Q: The target is a DUF47 family protein from Chloroflexota.

Target sequence: MKDVISDLYEKITGESTSLGKLFSKIPGIEGYMERSRRREADQLLRETIAARLEEIRLQLGNVHDELGQDIIKAIDHADSFGRVDTKLMGLIGKIKDAPQGYAGFFDAVKVKEEDLARLYAFDEQMLNHVDQIEAGVAALGKAVREDGDIAGALRELDTAVDEANRTFATRGELLSGVADY

Starting binder: DKEYAKRKFKLFKKYRKKSKKLYEKYAAKNGLFSREYRKEQRKLNKKYEKASDKLIEEHEKEEAAKQ

Predicted complex (target, then binder):
Amino acid sequence: MKDVISDLYEKITGESTSLGKLFSKIPGIEGYMERSRRREADQLLRETIAARLEEIRLQLGNVHDELGQDIIKAIDHADSFGRVDTKLMGLIGKIKDAPQGYAGFFDAVKVKEEDLARLYAFDEQMLNHVDQIEAGVAALGKAVREDGDIAGALRELDTAVDEANRTFATRGELLSGVADY
Amino acid sequence: DKEYAKRKFKLFKKYRKKSKKLYEKYAAKNGLFSREYRKEQRKLNKKYEKASDKLIEEHEKEEAAKQ
């Protein structure tokens, strides 16, 4: 069973991986495999990702304070900074408020191994987006402190947040498609 | 306009300060996933969005009056 899902994951993503690594990052997420644990597994994923993004948003706030030490830079980047923060706030809200209602995945007696692999690939992709957003905030902070390319760092962070939003928007379809056992 | 940008920066900074305090309050009691925290977050975010929209509207009126 582990070998089949890991193999399908690799076919879907093009990357060799260990579902053991995913399960260690979010203990209990393997619960998608069992009907009675699927809502709990989904909740664990969303809570883990949202908590990490909230901490990253606190880091972004620290960068904003550092930017404010130079009023000219603060003025030049205020709009771009605000847009990125608004997008990140929106992503966090979408993840926290995501419905667990009548998606068939949660109530299906059995789900196909390919559908499980697609959901685990989605989970890993979301974790990768969080890592990239965190790195983007760190790079922006460095640019602010070292008088580097702040506009470029903001554009890359904006792109990383957009990509995370785009990936999360596929959740409803994934949960609905999995319902067709 | 430089005064407009300063007002936006201060508004966002005030919001971030409140957001950080709210986070720390619920983190200290393992409440980051509580419905209470999420409710307070939504209230705070809506208040900021409303203030931000008002600031933008006032700026647009001031710029139109200069034309």

A: All structures and binding changes here are computed predictions, not measurements.

Q: The first round is Y15V+R42K. In binder helix 1, Tyr15 packs against and hydrogen-bonds to target Arg57; in helix 2, Arg42 forms a salt bridge with target Asp97. Does the pair improve predicted affinity?

A: No, predicted affinity is poorer, and no reliable pose emerges. Valine lacks tyrosine's reach and hydroxyl, which may matter, but either substitution could be responsible.

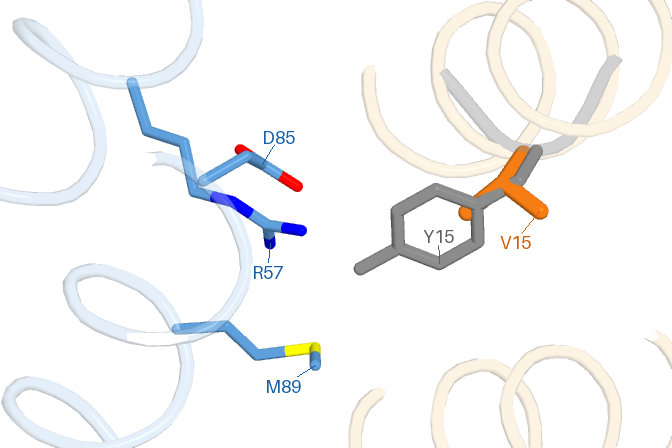
Y15V overlaid on the earlier pose near Arg57, Asp85 and Met89, with the old side chain gray, the new one orange and target residues blue. In every panel, a dashed line is a polar contact in that particular model; the text goes by what most predictions agree on, which may be fewer bonds.

Q: Binder Lys8, in helix 1, forms a salt bridge with target Asp79. K8R would impair predicted recognition. True?

A: True, it would be impaired, and the placement becomes uncertain. Arginine keeps the positive charge, so the cause is unclear.

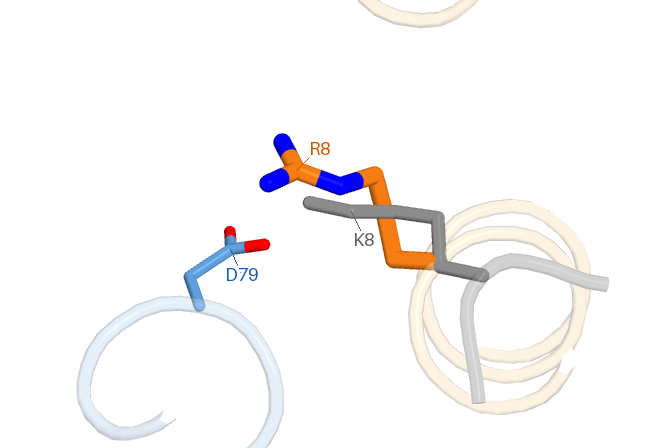
K8R beside target Asp79.

Q: In binder helix 1, Lys2 touches target Ile75, while Tyr23 lies against target Glu54, Glu55 and Leu58, hydrogen-bonding to Glu55. Is K2M+Y23R likely to hurt the interaction?

A: Yes, it likely hurts, leaving no dependable pose. Losing the ring against Leu58 could contribute, but the two effects cannot be separated.

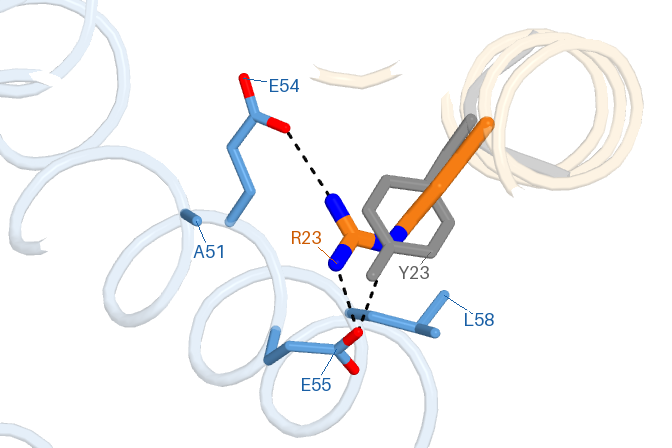
Y23R near target Glu54, Glu55 and Leu58.

Q: Binder Glu49, in helix 2, rests on target Met89. Does E49L raise predicted affinity?

A: Yes, greatly, and this becomes the current lead. Leu49 only grazes target Thr86 and Met89, while binder Tyr15 gains contact with Met89. Removing a charge beside the nonpolar methionine may help more than any direct packing.

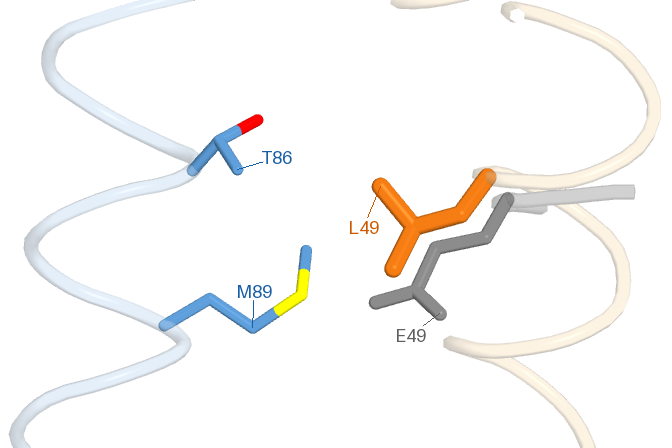
E49L beside target Thr86 and Met89.

Q: Binder Phe9, in helix 1, sits against target His64, Gly68 and Ala74. F9S would impair predicted recognition. True?

A: True, severely, with no trustworthy pose. The small glycine and alanine probably leave room for a ring, which serine cannot fill.

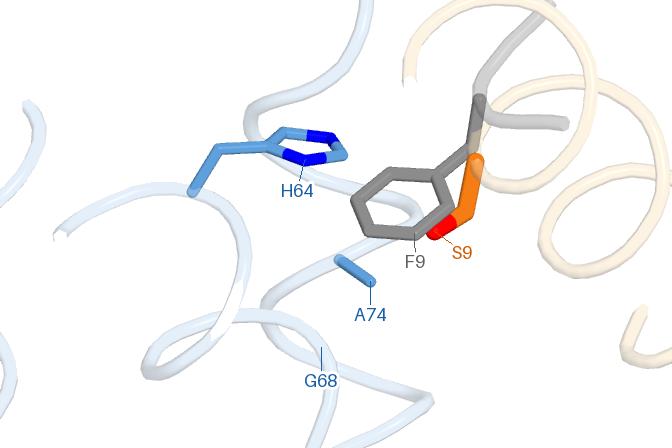
F9S near target His64, Gly68 and Ala74.

Q: Binder Arg16, in helix 1, forms a salt bridge with target Asp85. It also packs on target Arg57, despite their like charges, and hydrogen-bonds to its backbone. Is R16K likely to hurt?

A: Yes, it likely hurts badly, and the binder has no settled placement. Charge alone seems insufficient; arginine's broad tip can make more hydrogen bonds than lysine's.

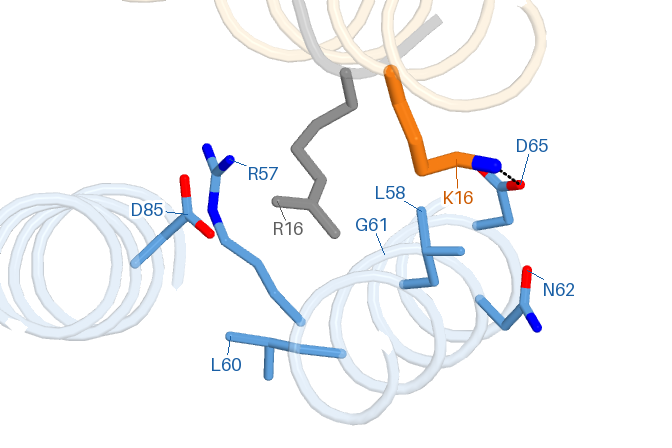
R16K among target Arg57, Gly61, Asp65 and Asp85.

Q: In the current lead, binder Tyr23 contacts target Glu54 and Leu58. Does Y23F give better predicted affinity?

A: No, poorer. Phe23 touches the same residues, so the contacts do not explain the drop. The hydroxyl may suit the acidic surroundings.

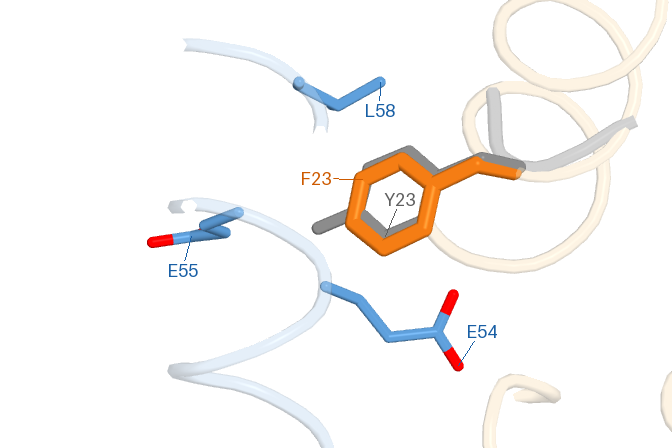
Y23F beside target Glu54, Glu55 and Leu58.

Q: F9V replaces the binder ring lying on target His64, Gly68 and Ala74. It would impair predicted recognition. True?

A: True, and by a wide margin, with no reliable pose. Valine is nonpolar but short, suggesting that hydrophobicity alone is not enough here.

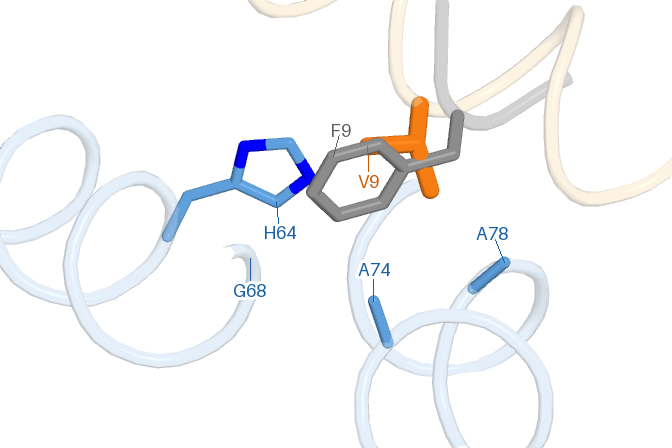
F9V near target His64, Gly68 and Ala74.

Q: Binder Lys8 packs and pairs with target Asp79, and Phe9 still covers target His64, Gly68 and Ala74. Is K8R+F9Y likely to hurt?

A: No, it should help, and both substitutions enter the current lead. Arg8 keeps the Asp79 contacts, while Tyr9 touches His64, Ala74 and target Ile71 in place of Gly68. Binder Arg16 loses its Arg57 packing and Asp85 salt bridge. K8R alone fared worse, which points toward the tyrosine, but that was before E49L, and F9Y is not tested alone.

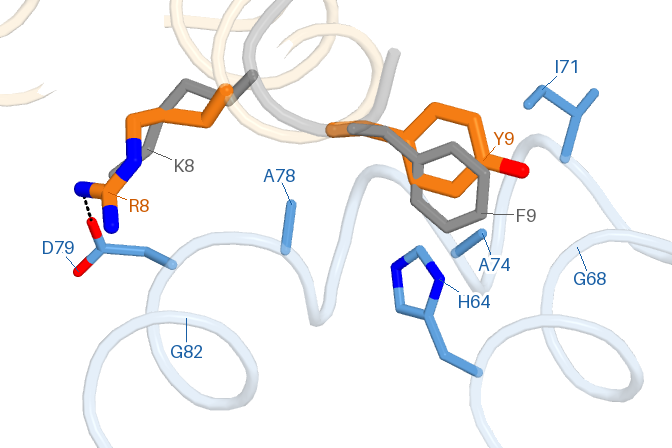
K8R+F9Y near target His64, Ile71, Ala74 and Asp79.

Q: Binder Tyr9 now contacts target His64, Ile71 and Ala74, and Tyr23 contacts target Glu54 and Leu58. Does Y9N+Y23K improve predicted affinity?

A: No, it is far poorer, and the pose is uncertain. Two aromatic contacts disappear together, so neither can take the blame alone.

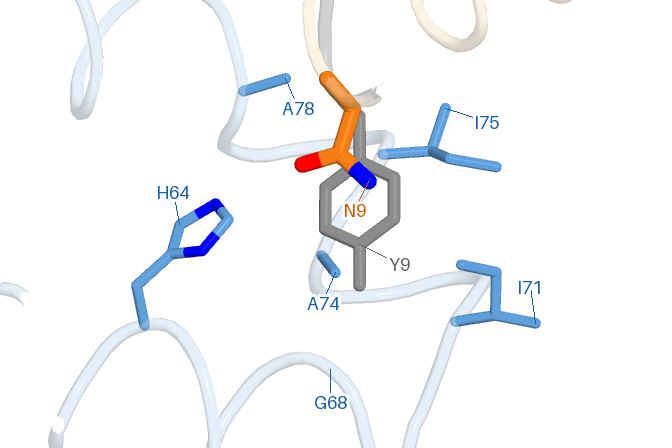
Y9N overlaid on the earlier pose near target His64, Ile71 and Ala74.

Q: Y9S changes only the binder residue facing target His64, Ile71 and Ala74. It would impair predicted recognition. True?

A: True, sharply, with no dependable placement. Serine retains a hydroxyl, so the missing ring is the likely problem.

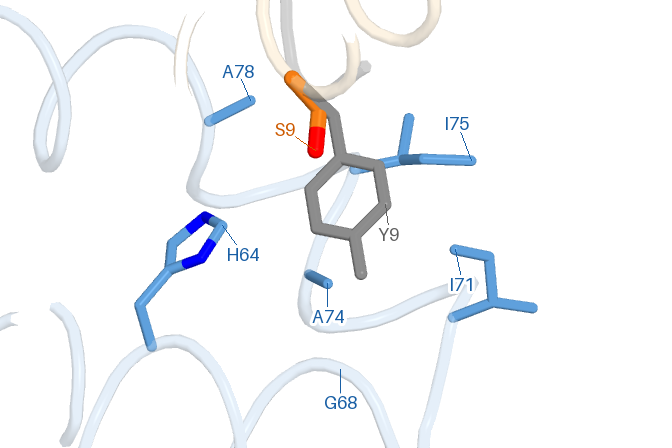
Y9S overlaid on the earlier pose near target His64, Ile71 and Ala74.

Q: Binder Phe33, in the loop between the helices, rests on target Glu47 and Ala51. Is F33L likely to hurt?

A: Yes, it likely hurts a great deal, and no convincing pose remains. Branched leucine may fit this helix surface less well than a flat ring.

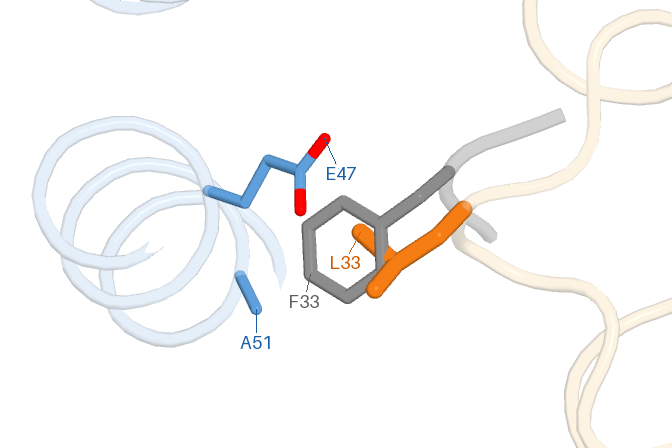
F33L beside target Glu47 and Ala51.

Q: Does F33Y, at that same contact with target Glu47 and Ala51, give better predicted affinity?

A: No, much poorer. Tyr33 hydrogen-bonds to the Glu47 backbone and touches target Lys96, but no longer packs on Glu47 or Ala51. Binder Arg38 loses its Lys96 packing, and binder Phe12 gains contact with target Gly82. Accommodating the hydroxyl may pull the ring from its seat.

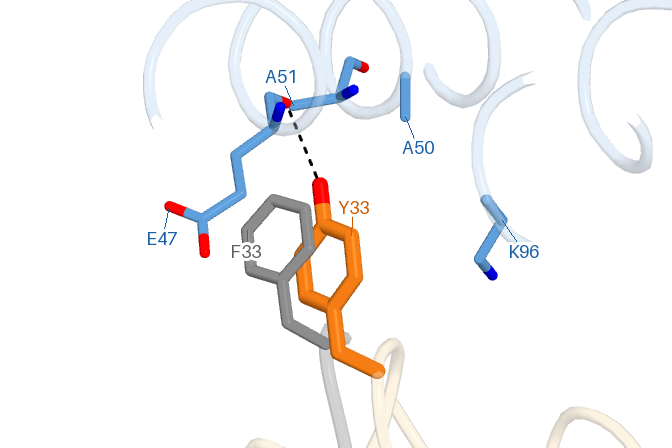
F33Y near target Glu47, Ala51 and Lys96.

Q: Binder Ala5, in helix 1, touches target Ile75, and Tyr9 touches target His64, Ile71 and Ala74. A5E+Y9D would impair predicted recognition. True?

A: True, heavily, and the binder adopts a different pose. Glu5 forms a salt bridge with target Arg39, packs on it and the like-charged Glu40, and makes a backbone hydrogen bond to Gln43. Asp9 only brushes target Gln43 and Glu47. The original, largely nonpolar patch probably disfavors this pair of acids.

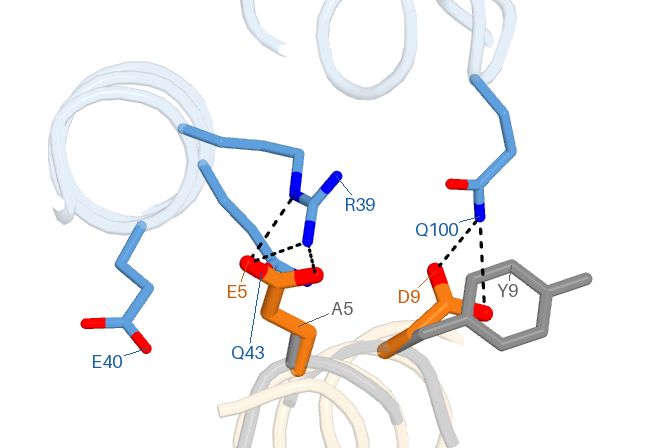
A5E+Y9D near target Arg39, Glu40 and Gln43, with the old binder overlaid on the new pose.

Q: Is Y9I, again at the binder contact with target His64, Ile71 and Ala74, likely to hurt?

A: Yes, it likely does major harm, leaving the placement unresolved. Even a bulky aliphatic side chain seems unable to replace the ring.

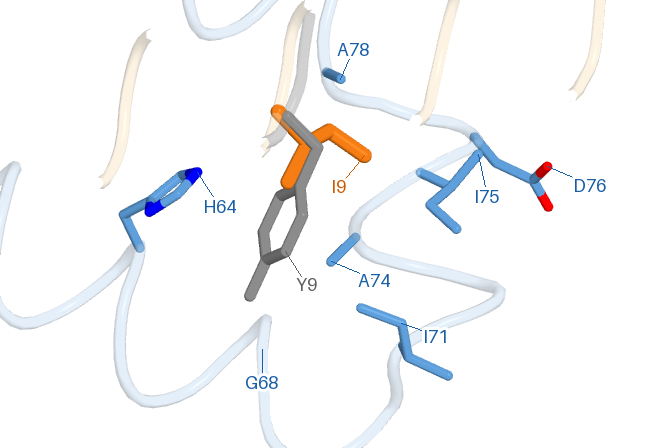
Y9I overlaid on the earlier pose near target His64, Ile71 and Ala74.

Q: Binder Ala5 packs against target Ile75. Does A5G improve predicted affinity?

A: Yes, by a large margin, making this the current lead. Gly5 scarcely touches target Ile75 and Ala78. However, binder Tyr4 gains packing on target Asp79, Tyr9 adds target Gly68, and Arg8 shifts its packing from Asp79 to Ala78. Glycine usually destabilizes helices, but removing the methyl may let this one settle more snugly.

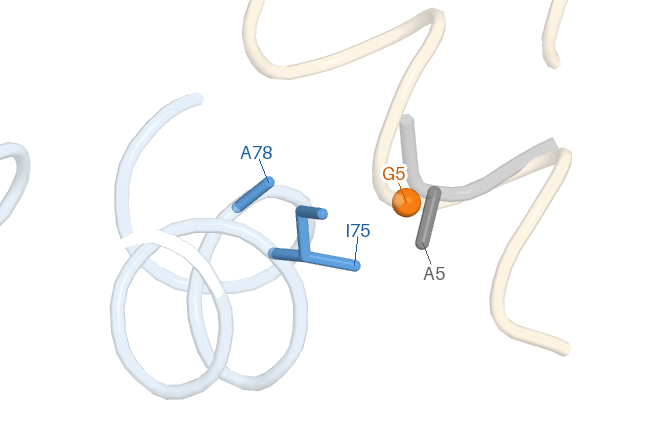
A5G beside target Ile75 and Ala78.

Q: Binder Arg42 forms a salt bridge with target Asp97. R42Q would impair predicted recognition. True?

A: Not true; it stays about steady, and the current lead is kept. Gln42 makes only marginal contact with Asp97. The bridge seems dispensable, perhaps because binder Arg38 also pairs with that aspartate in the current lead.

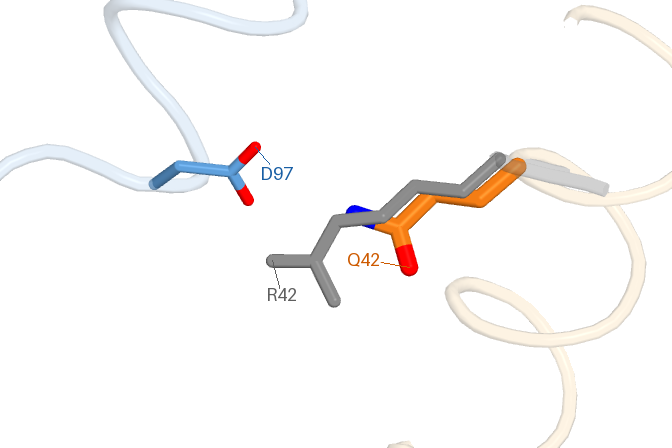
R42Q beside target Asp97.

Q: Which design comes out best?

A: The one carrying A5G+K8R+F9Y+E49L. It is predicted to bind far better than the start, with a confidently modelled interface.

Final binder: DKEYGKRRYKLFKKYRKKSKKLYEKYAAKNGLFSREYRKEQRKLNKKYLKASDKLIEEHEKEEAAKQ

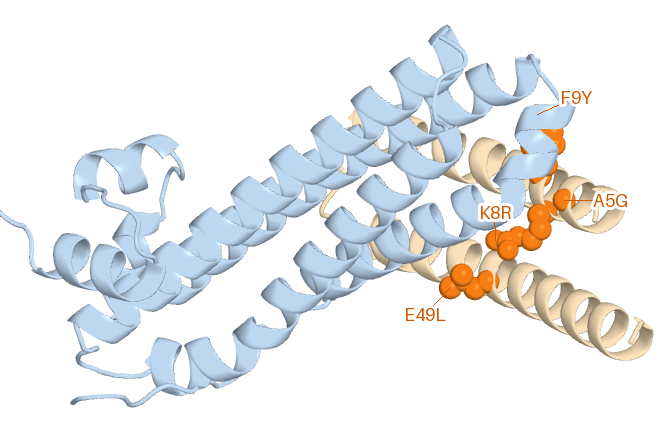
The final complex, with the target pale blue, the binder pale orange and side chains that differ from the start as orange spheres.

Q: What does this target want from a binder?

A: The predictions favor aromatic rings against its helices. Binder position 9 wants tyrosine or phenylalanine over target His64, Gly68, Ile71 and Ala74. Position 33 prefers phenylalanine on Glu47 and Ala51, and position 23 prefers tyrosine on Glu54 and Leu58. They also favor glycine at 5 near Ile75, leucine at 49 beside Met89, and arginine at 16, which finally pairs with target Asp65.

Binder Arg8 bridges to target Asp79, though its own benefit is unproven, while position 42 tolerates glutamine. Other modelled contacts lack individual tests, including binder Phe12 on target His64, Phe81 and Asp85, Tyr15 on Arg57 and Met89, and the hydrogen bonds from binder Tyr37 and Gln41 to target Glu54.

The predictions argue against small or aliphatic residues at 9, acids at 5 and 9 together, and even the conservative-looking R16K, Y23F, F33L and F33Y.